Client: The target is a DUF2262 domain-containing protein: MTDTDTSHIDHIDERFGTLVMVPAMNSYAGTASWQDTVVDLHCSLDDASSLQHVLPVAHALWQDQTAWQDKLHTGVIGKLLELKNSTWLEEDEQPLSAADFSARMTLLSVTVYAGGGFDFLYHDGDLFWGHVIEVSGSLENGVTHADILG

The starting minibinder is: EEREVAIDPDRLRELLSSGEERPRLELEGRSFTLRKSGATIFLEERDPDASDPERRRRLYRADADFRVRIRN

Modelled complex:
């Protein structure tokens, strides 16, 4: 018999361990290892969804991390490398290769949604002078947006 | 030279519900822009010590308890 029916009951996941309900964000929060980097994981209950419909999105991403890592970095490069090299270079900085760009990004958090959507947030490694890199998409459509915040 | 501050969850919810694109939050006598991406909360401030303070930013990420470590 399991305890149920409190708004703040933690959820224990086989892959992610403890996920804590965060009422102010209407989400469950935890941590997970993505390609050997510890990151925040958020399961958003927006759209009146339940955790049972959102958590499988995170499992799908983590199950195929290497492929998604490649898609995420390819998507960011395709959308933001030219912006870095045209507008955001320091006076004495040379244009970056795709590999140089990718190497400076550090994953901070992943948010997942019902319906298969996701947001990945990266520390920019000073590529964009302290602006966070946001990458979004879905399991169905892959990476569809990348932008800097701030 | 860092210190931990807490964002009041009720104040946070109020600011996020306001519909403002760049809500302002005052903490420790400093002014921050509140940013949200997914379920992640950031405090953004200009970097006054940077050579280009109009474009350079300090971003501070909140943890799940809405604690933020800010630099002096």
């Amino acid at each position: 018999m399991t305890d149920t029916d409190t708004s703040h009951i933690d959820h224990i996941d086989e892959r992610f361990g403890t996920l804590v309900m965060v009422p102010a964000m209407n989400s469950y929060a935890g941590t997970a290892s993505w390609q050997d980097t510890v990151v925040d994981l958020h399961c958003s209950l927006d759209d009146a969804s339940s955790l049972q419909h959102v958590l499988p999105v995170a499992h799908a991403l983590w199950q195929d991390q290497t492929a998604w890592q490649d898609k995420l970095h390819t998507g960011v490069i395709g959308k933001l490398l030219e912006l870095k090299n045209s507008t955001w270079l320091e006076e004495d900085e040379q244009p970056l290769s795709a590999a140089d760009f990718s190497a400076r990004m550090t994953l901070l958090s992943v948010t997942v949604y019902a319906g298969g959507g996701f947001d990945f947030l990266y520390h920019d490694g000073d590529l964009f002078w302290g602006h966070v890199i946001e990458v979004s998409g879905s399991l169905e459509n892959g990476v569809t947006h990348a932008d800097i915040l701030g | 030279e860092e210190r931990e501050v807490a964002i009041d969850p009720d104040r946070l919810r109020e600011l996020l519900s306001s519909g403002e694109e760049r809500p302002r939050l005052e903490l420790e006598g400093r002014s921050f822009t509140l940013r949200k991406s997914g379920a992640t909360i950031f405090l953004e401030e200009r970097d006054p010590d940077a050579s280009d303070p109009e474009r350079r930013r300090r971003l501070y990420r909140a943890d799940a308890d809405f604690r933020v470590r800010i630099r002096n």

Consultant: All structures and outcomes here are model predictions, untested by experiment.

Client: The first candidate swaps binder Arg35 to Val, Gly38 to Tyr and Phe66 to Val. On the target, Arg35 touches Leu149, Gly38 grazes the surface around Thr111, and Phe66 covers Val22, Ala24 and Met25. Is this likely to hurt the interaction?

Consultant: Yes, it likely hurts badly, so the starting design stays. No reliable bound arrangement emerges. Crowding at 38 or lost packing could be responsible, but the swaps can't be separated.

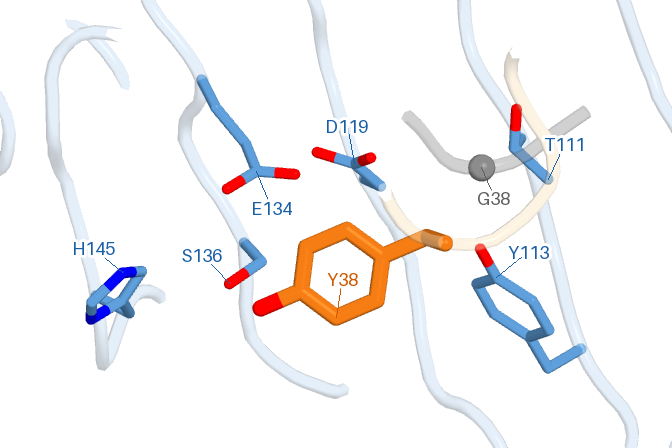
Gly38 to Tyr near target Thr111, Tyr113 and Asp119, with the old residue gray, the new orange and the target's residues blue. Dashes in these pictures mark polar contacts in a single prediction; some don't hold up in repeat predictions, and the text doesn't count them.

Client: Is binding lost with just Gly38 to Lys, at that lightly touching loop position?

Consultant: Yes, predicted binding declines, so glycine stays. Lysine reaches target Thr111 and Asp119, but binder Ala39 loses its backbone hydrogen bond to Thr111. A large side chain probably displaces the loop.

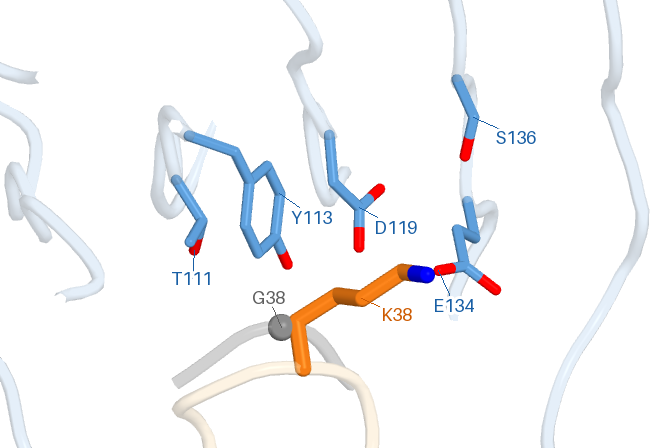
Gly38 to Lys beside target Thr111 and Asp119.

Client: Would you keep or drop Arg61 to Tyr with Asp65 to Phe? Strand residue Arg61 forms a salt bridge with target Asp40 and touches Leu108; loop residue Asp65 has no lasting contact.

Consultant: Keep it; predicted binding improves, making this the working design. Tyr61 hydrogen-bonds to Asp40 and lies against both it and Leu108, while Phe65 finds no steady partner. A ring with a hydroxyl may suit this partly polar patch, though neither swap is assessed alone.

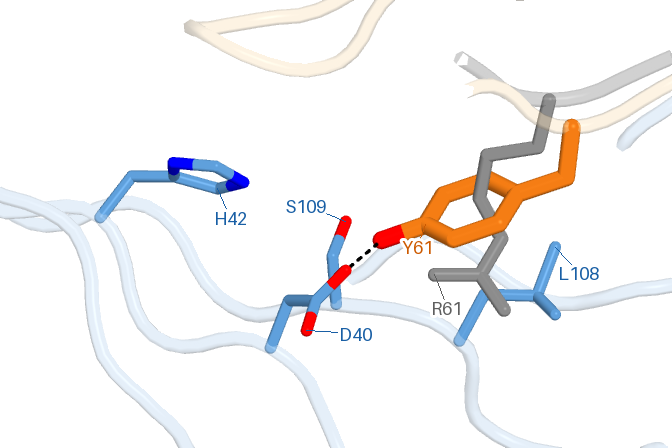
Arg61 to Tyr beside target Asp40 and Leu108.

Client: Strand residue Glu44 skims target Leu149 and Gly150. Is Glu44 to Arg worth synthesizing for tighter binding?

Consultant: No, it's predicted to bind worse. Arginine touches Gly150 and hydrogen-bonds to the target's Gly130 backbone, but binder Arg57 loses its backbone bond to target Trp129, and Ala39 leaves target Met25. The long side chain may gain its contacts at the expense of others.

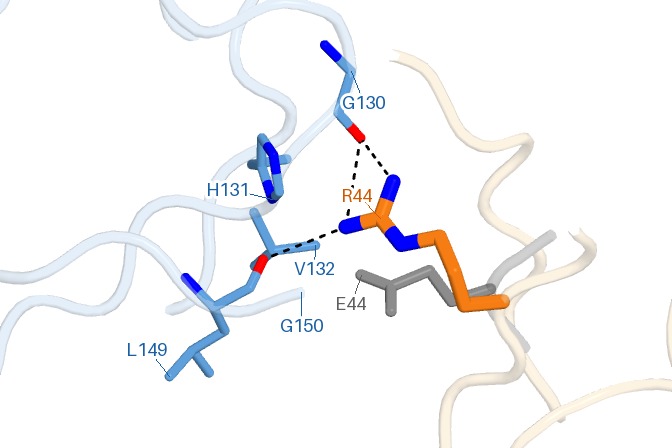
Glu44 to Arg near target Gly130 and Gly150.

Client: Would Ala39 to Gly, Thr40 to Arg and Tyr61 to Arg hurt? Ala39 contacts target Met25, His42 and Thr111; Thr40 hydrogen-bonds to target Ser109 and touches Leu121; Tyr61 holds target Asp40 and Leu108.

Consultant: Yes, the expected damage is large, with no dependable placement on the target. Undoing the tyrosine, loosening the loop or crowding strand position 40 could each contribute.

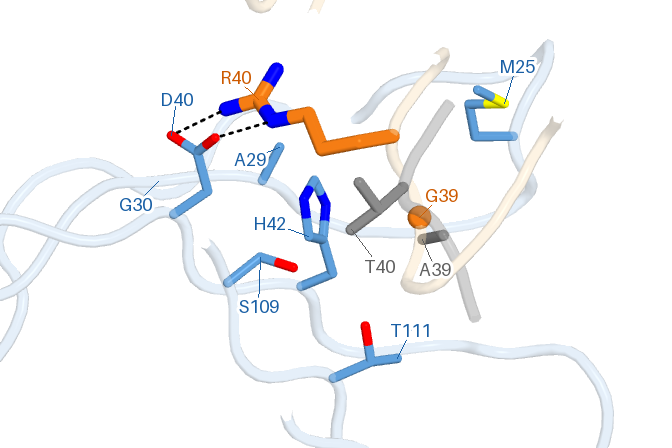
Thr40 to Arg and Ala39 to Gly near target His42, Ser109 and Thr111.

Client: Is binding lost with Ala39 to Arg and Ala64 to Gly? Ala39 has those same contacts, and loop residue Ala64 brushes target Val22 and Ala29.

Consultant: Yes, modelled binding falls sharply, and again no convincing complex forms. Arginine may not fit where the backbone approaches so closely, though the glycine could also matter.

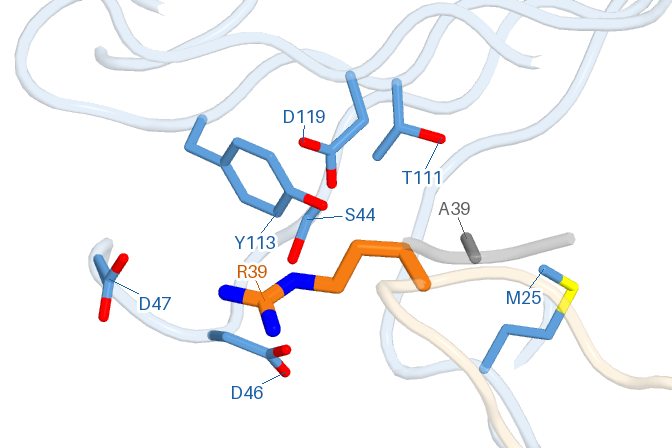
Ala39 to Arg near target Met25, Thr111 and Tyr113.

Client: Would you keep Pro9 to Met, Arg35 to Gln and Ala64 to Pro? All three touch the target only lightly: helical Pro9 at Ala24, Arg35 at Leu149 and Gly150, and Ala64 at Val22 and Ala29.

Consultant: Keep them as the working design; computed binding improves. Pro64 settles against target Ala29, Asp40 and His42, while Gln35 only grazes Gly150 and Met9 makes no steady contact. Binder Arg55 gains a hydrogen bond to the target's Thr87 backbone. Proline plausibly adds packing and stiffens the loop, but the credit belongs to the set.

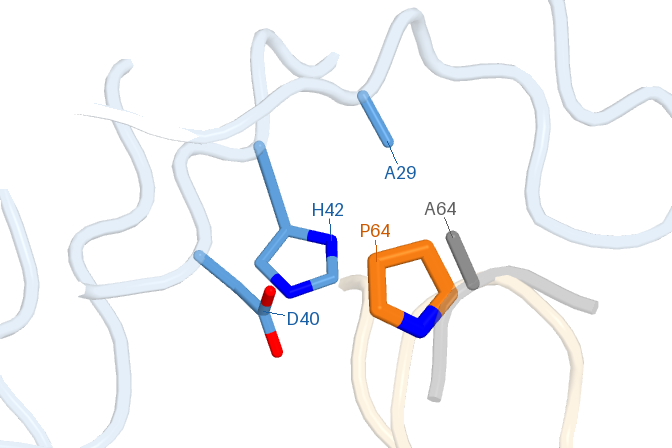
Ala64 to Pro beside target Ala29, Asp40 and His42.

Client: Is a candidate with the strand swaps Ile41 to Val, Arg58 to Glu and Tyr61 to Leu worth making? Ile41 touches target Met25, Arg58 pairs with target Asp126, and Tyr61 now hydrogen-bonds to target Asp40 and His42.

Consultant: Probably not; predicted binding is about the same, so the working design stands. Val41 retains Met25, Glu58 disengages, and Leu61 touches only target Leu108. New hydrogen bonds from binder Ala39 and Thr40 may offset the losses.

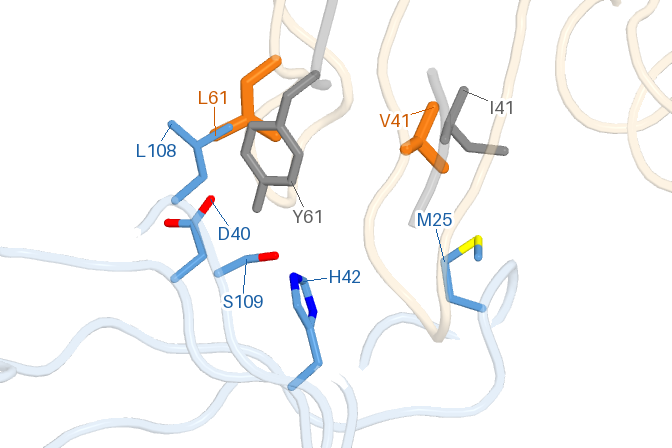
Tyr61 to Leu and Ile41 to Val with target Met25, Asp40 and Leu108.

Client: Are Phe42 to Leu, Asp52 to Asn and Arg56 to Tyr likely to hurt? Strand residue Phe42 covers target Leu121, Val132 and Leu149. The other two, in a loop, touch target Trp129, and Arg56 pairs with target Glu90.

Consultant: No, the modelled interaction stays about level, and the swaps aren't adopted. Leu42 keeps only Leu149, Asn52 loses contact, and Tyr56 keeps Trp129 without the salt bridge. The contacts don't explain why those losses cost so little.

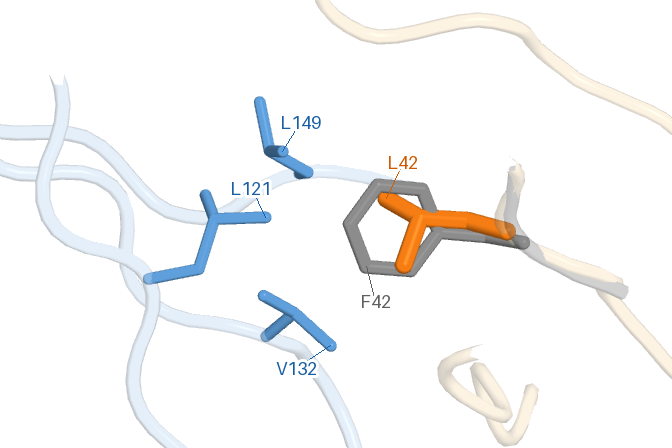
Phe42 to Leu beside target Leu121, Val132 and Leu149.

Client: Is binding lost with Ile41 to Ser and Arg57 to Ser? Ile41 rests on target Met25, while loop residue Arg57 touches and hydrogen-bonds to target His131 and Gly150.

Consultant: Yes, predicted binding drops steeply. Ser41 hardly reaches Met25, Ser57 has only a backbone bond to His131, and binder Arg56 loses its salt bridge to target Glu90. Serine is probably too small to preserve packing at one or both sites.

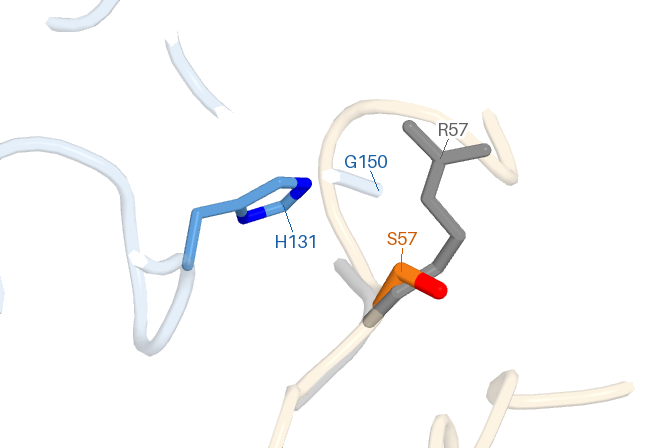
Arg57 to Ser beside target His131 and Gly150.

Client: Would you keep or drop Glu44 to Thr? The glutamate now just grazes target Gly150.

Consultant: Keep it; binding is expected to improve, and it joins the working design. Thr44 nestles against Gly150, binder Gln35 hydrogen-bonds to that glycine's backbone, and Ala39 regains its bond to target Thr111. Arginine also reaches Gly150, so threonine's advantage may lie in its compact, strand-favoring shape.

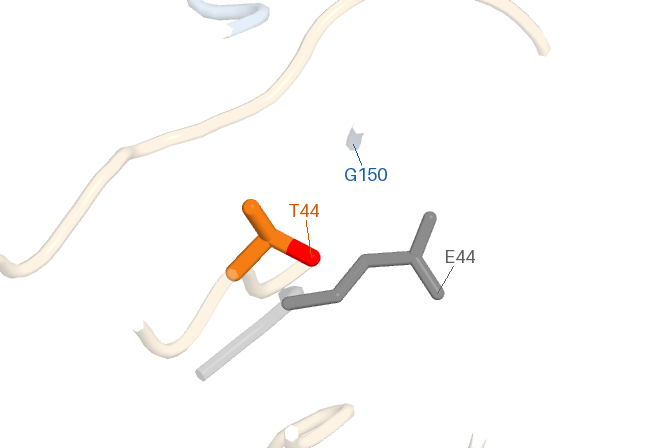
Glu44 to Thr beside target Gly150.

Client: Is Leu59 to Tyr with Asp63 to Glu and Pro64 to Asp worth synthesizing? On the target, strand residue Leu59 touches Val132, Asp63 skims Asp40, and Pro64 meets Ala29, Asp40 and His42.

Consultant: No, it's predicted to bind far worse. Tyr59 adds target Leu108 and His123, but neither Glu63 nor Asp64 holds a contact. Losing proline's packing and placing another acid near Asp40 are plausible causes, though neither is isolated.

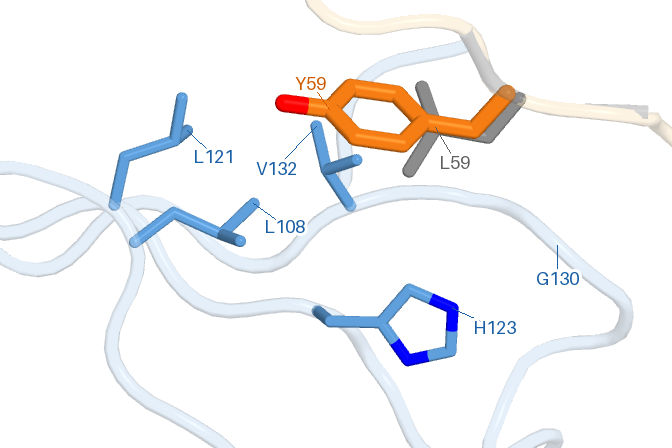
Leu59 to Tyr near target Leu108, His123 and Val132.

Client: Would Asp52 to Glu, Arg57 to Glu and Tyr61 to Trp hurt? Asp52 brushes target Trp129; Arg57 shares a backbone bond with it and touches target Gly130 and His131; Tyr61 bonds to target Asp40 and touches Leu108 and Ser109.

Consultant: Yes, the predicted harm is large. Glu57 keeps the backbone bond but loses its packing, Trp61 trades the Asp40 bond for contact with target Leu121, and Glu52 has no steady partner. Reversing the charge near the target's acidic Asp126 and Glu90 may contribute.

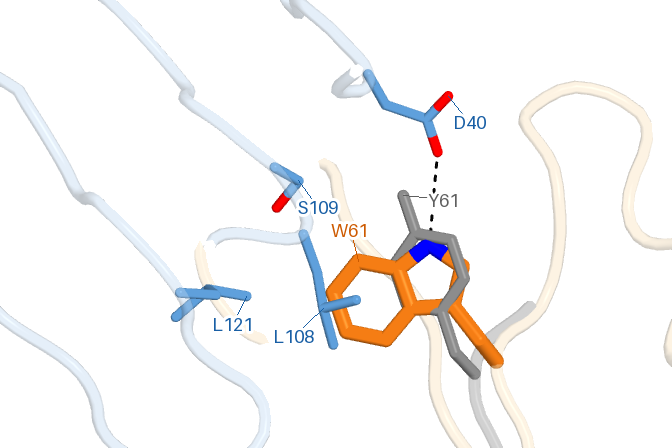
Tyr61 to Trp near target Asp40, Leu108 and Leu121.

Client: Is binding lost with Leu59 to Thr, replacing the leucine on target Val132?

Consultant: No, it's predicted to be preserved, and the working design stays put. Thr59 retains Val132 and hydrogen-bonds to the target's Gly130 backbone, while binder Tyr61 loses its bond to target Asp40. Gain and loss may cancel.

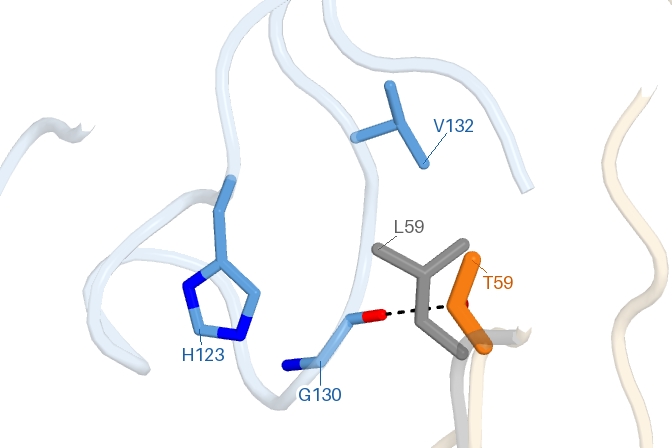
Leu59 to Thr beside target Gly130 and Val132.

Client: Would you keep or drop Arg13 to Ala, at a helix position currently without steady target contact?

Consultant: Either way; computed binding hardly shifts, so arginine remains. Alanine makes no lasting contact either, which likely explains it.

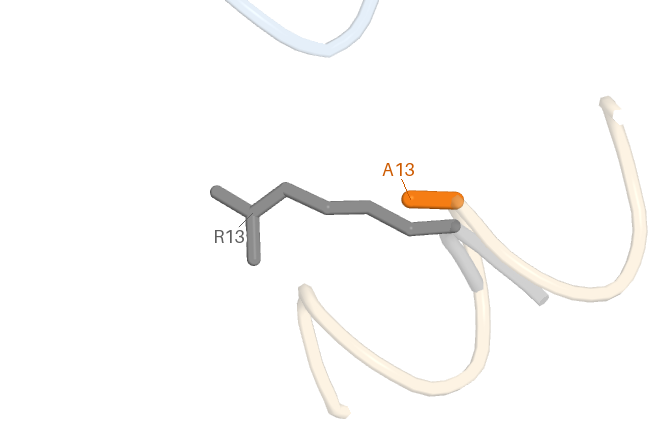
Arg13 to Ala, with no target residue close enough to draw.

Client: Is Thr40 to Ala with Glu54 to Pro and Leu59 to Thr worth making? Thr40 hydrogen-bonds to target His42 and Ser109 and touches Leu121, loop residue Glu54 has no steady contact, and Leu59 rests on target Val132.

Consultant: Yes, likely worth it; predicted binding improves, and this becomes the working design. Ala40 touches only lightly, Pro54 has no steady partner, and Thr59 bonds to the target's Gly130 backbone and touches His131. Binder Arg56 gains a salt bridge to target Asp126, and Arg57 a hydrogen bond to target Gly150. Since Thr59 alone is neutral, the gain probably needs a smaller residue at 40, a stiffer loop at 54, or both.

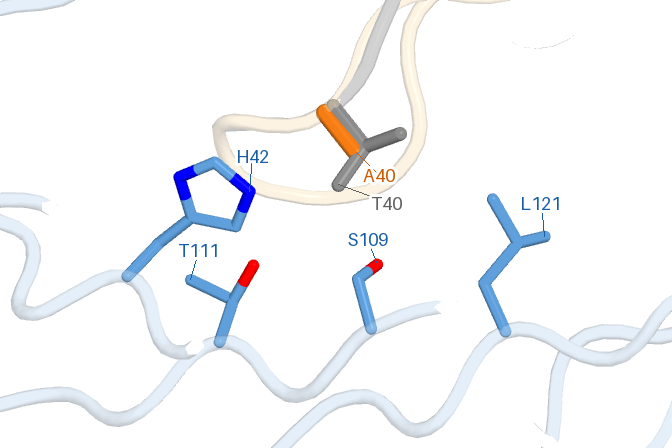
Thr40 to Ala near target His42, Ser109 and Leu121.

Client: Which design comes out best overall?

Consultant: That working design, predicted to be far better than the start: EEREVAIDMDRLRELLSSGEERPRLELEGRSFTLQKSGAAIFLTERDPDASDPPRRRRTYYADPFFRVRIRN

It carries Pro9 to Met, Arg35 to Gln, Thr40 to Ala, Glu44 to Thr, Glu54 to Pro, Leu59 to Thr, Arg61 to Tyr, Ala64 to Pro and Asp65 to Phe.

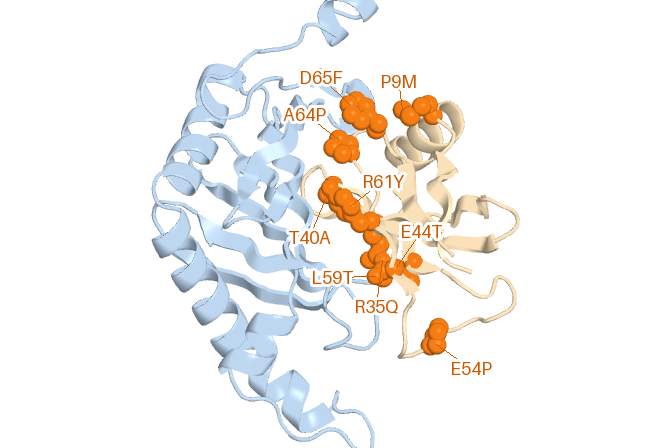
The whole complex, with the target pale blue, the binder pale orange and the changed side chains as orange spheres.

Client: What does this target want from a binder?

Consultant: The predictions favor small residues at binder positions 38 to 40, close to target His42 and Thr111, with neighboring Ser37 hydrogen-bonding to target Glu134. They favor nonpolar cover from 41 and 66 around target Met25, and from 42 on target Leu149. Tyrosine at 61 and proline at 64 suit the patch around target Asp40, while a compact threonine at 44 suits target Gly150. Arginines at 55 to 57 engage the target's loops around Trp88, Glu90, Asp126 and Trp129, although 56 appears to tolerate tyrosine. Position 59 accepts leucine or threonine.

The clearest things to avoid, from single swaps, are lysine at 38 and arginine at 44. The predictions also disfavor candidates with bulky residues across 38 to 40, serine at 41, serine or glutamate at 57, or aspartate at 64, but those warnings rest on combined swaps and are less certain.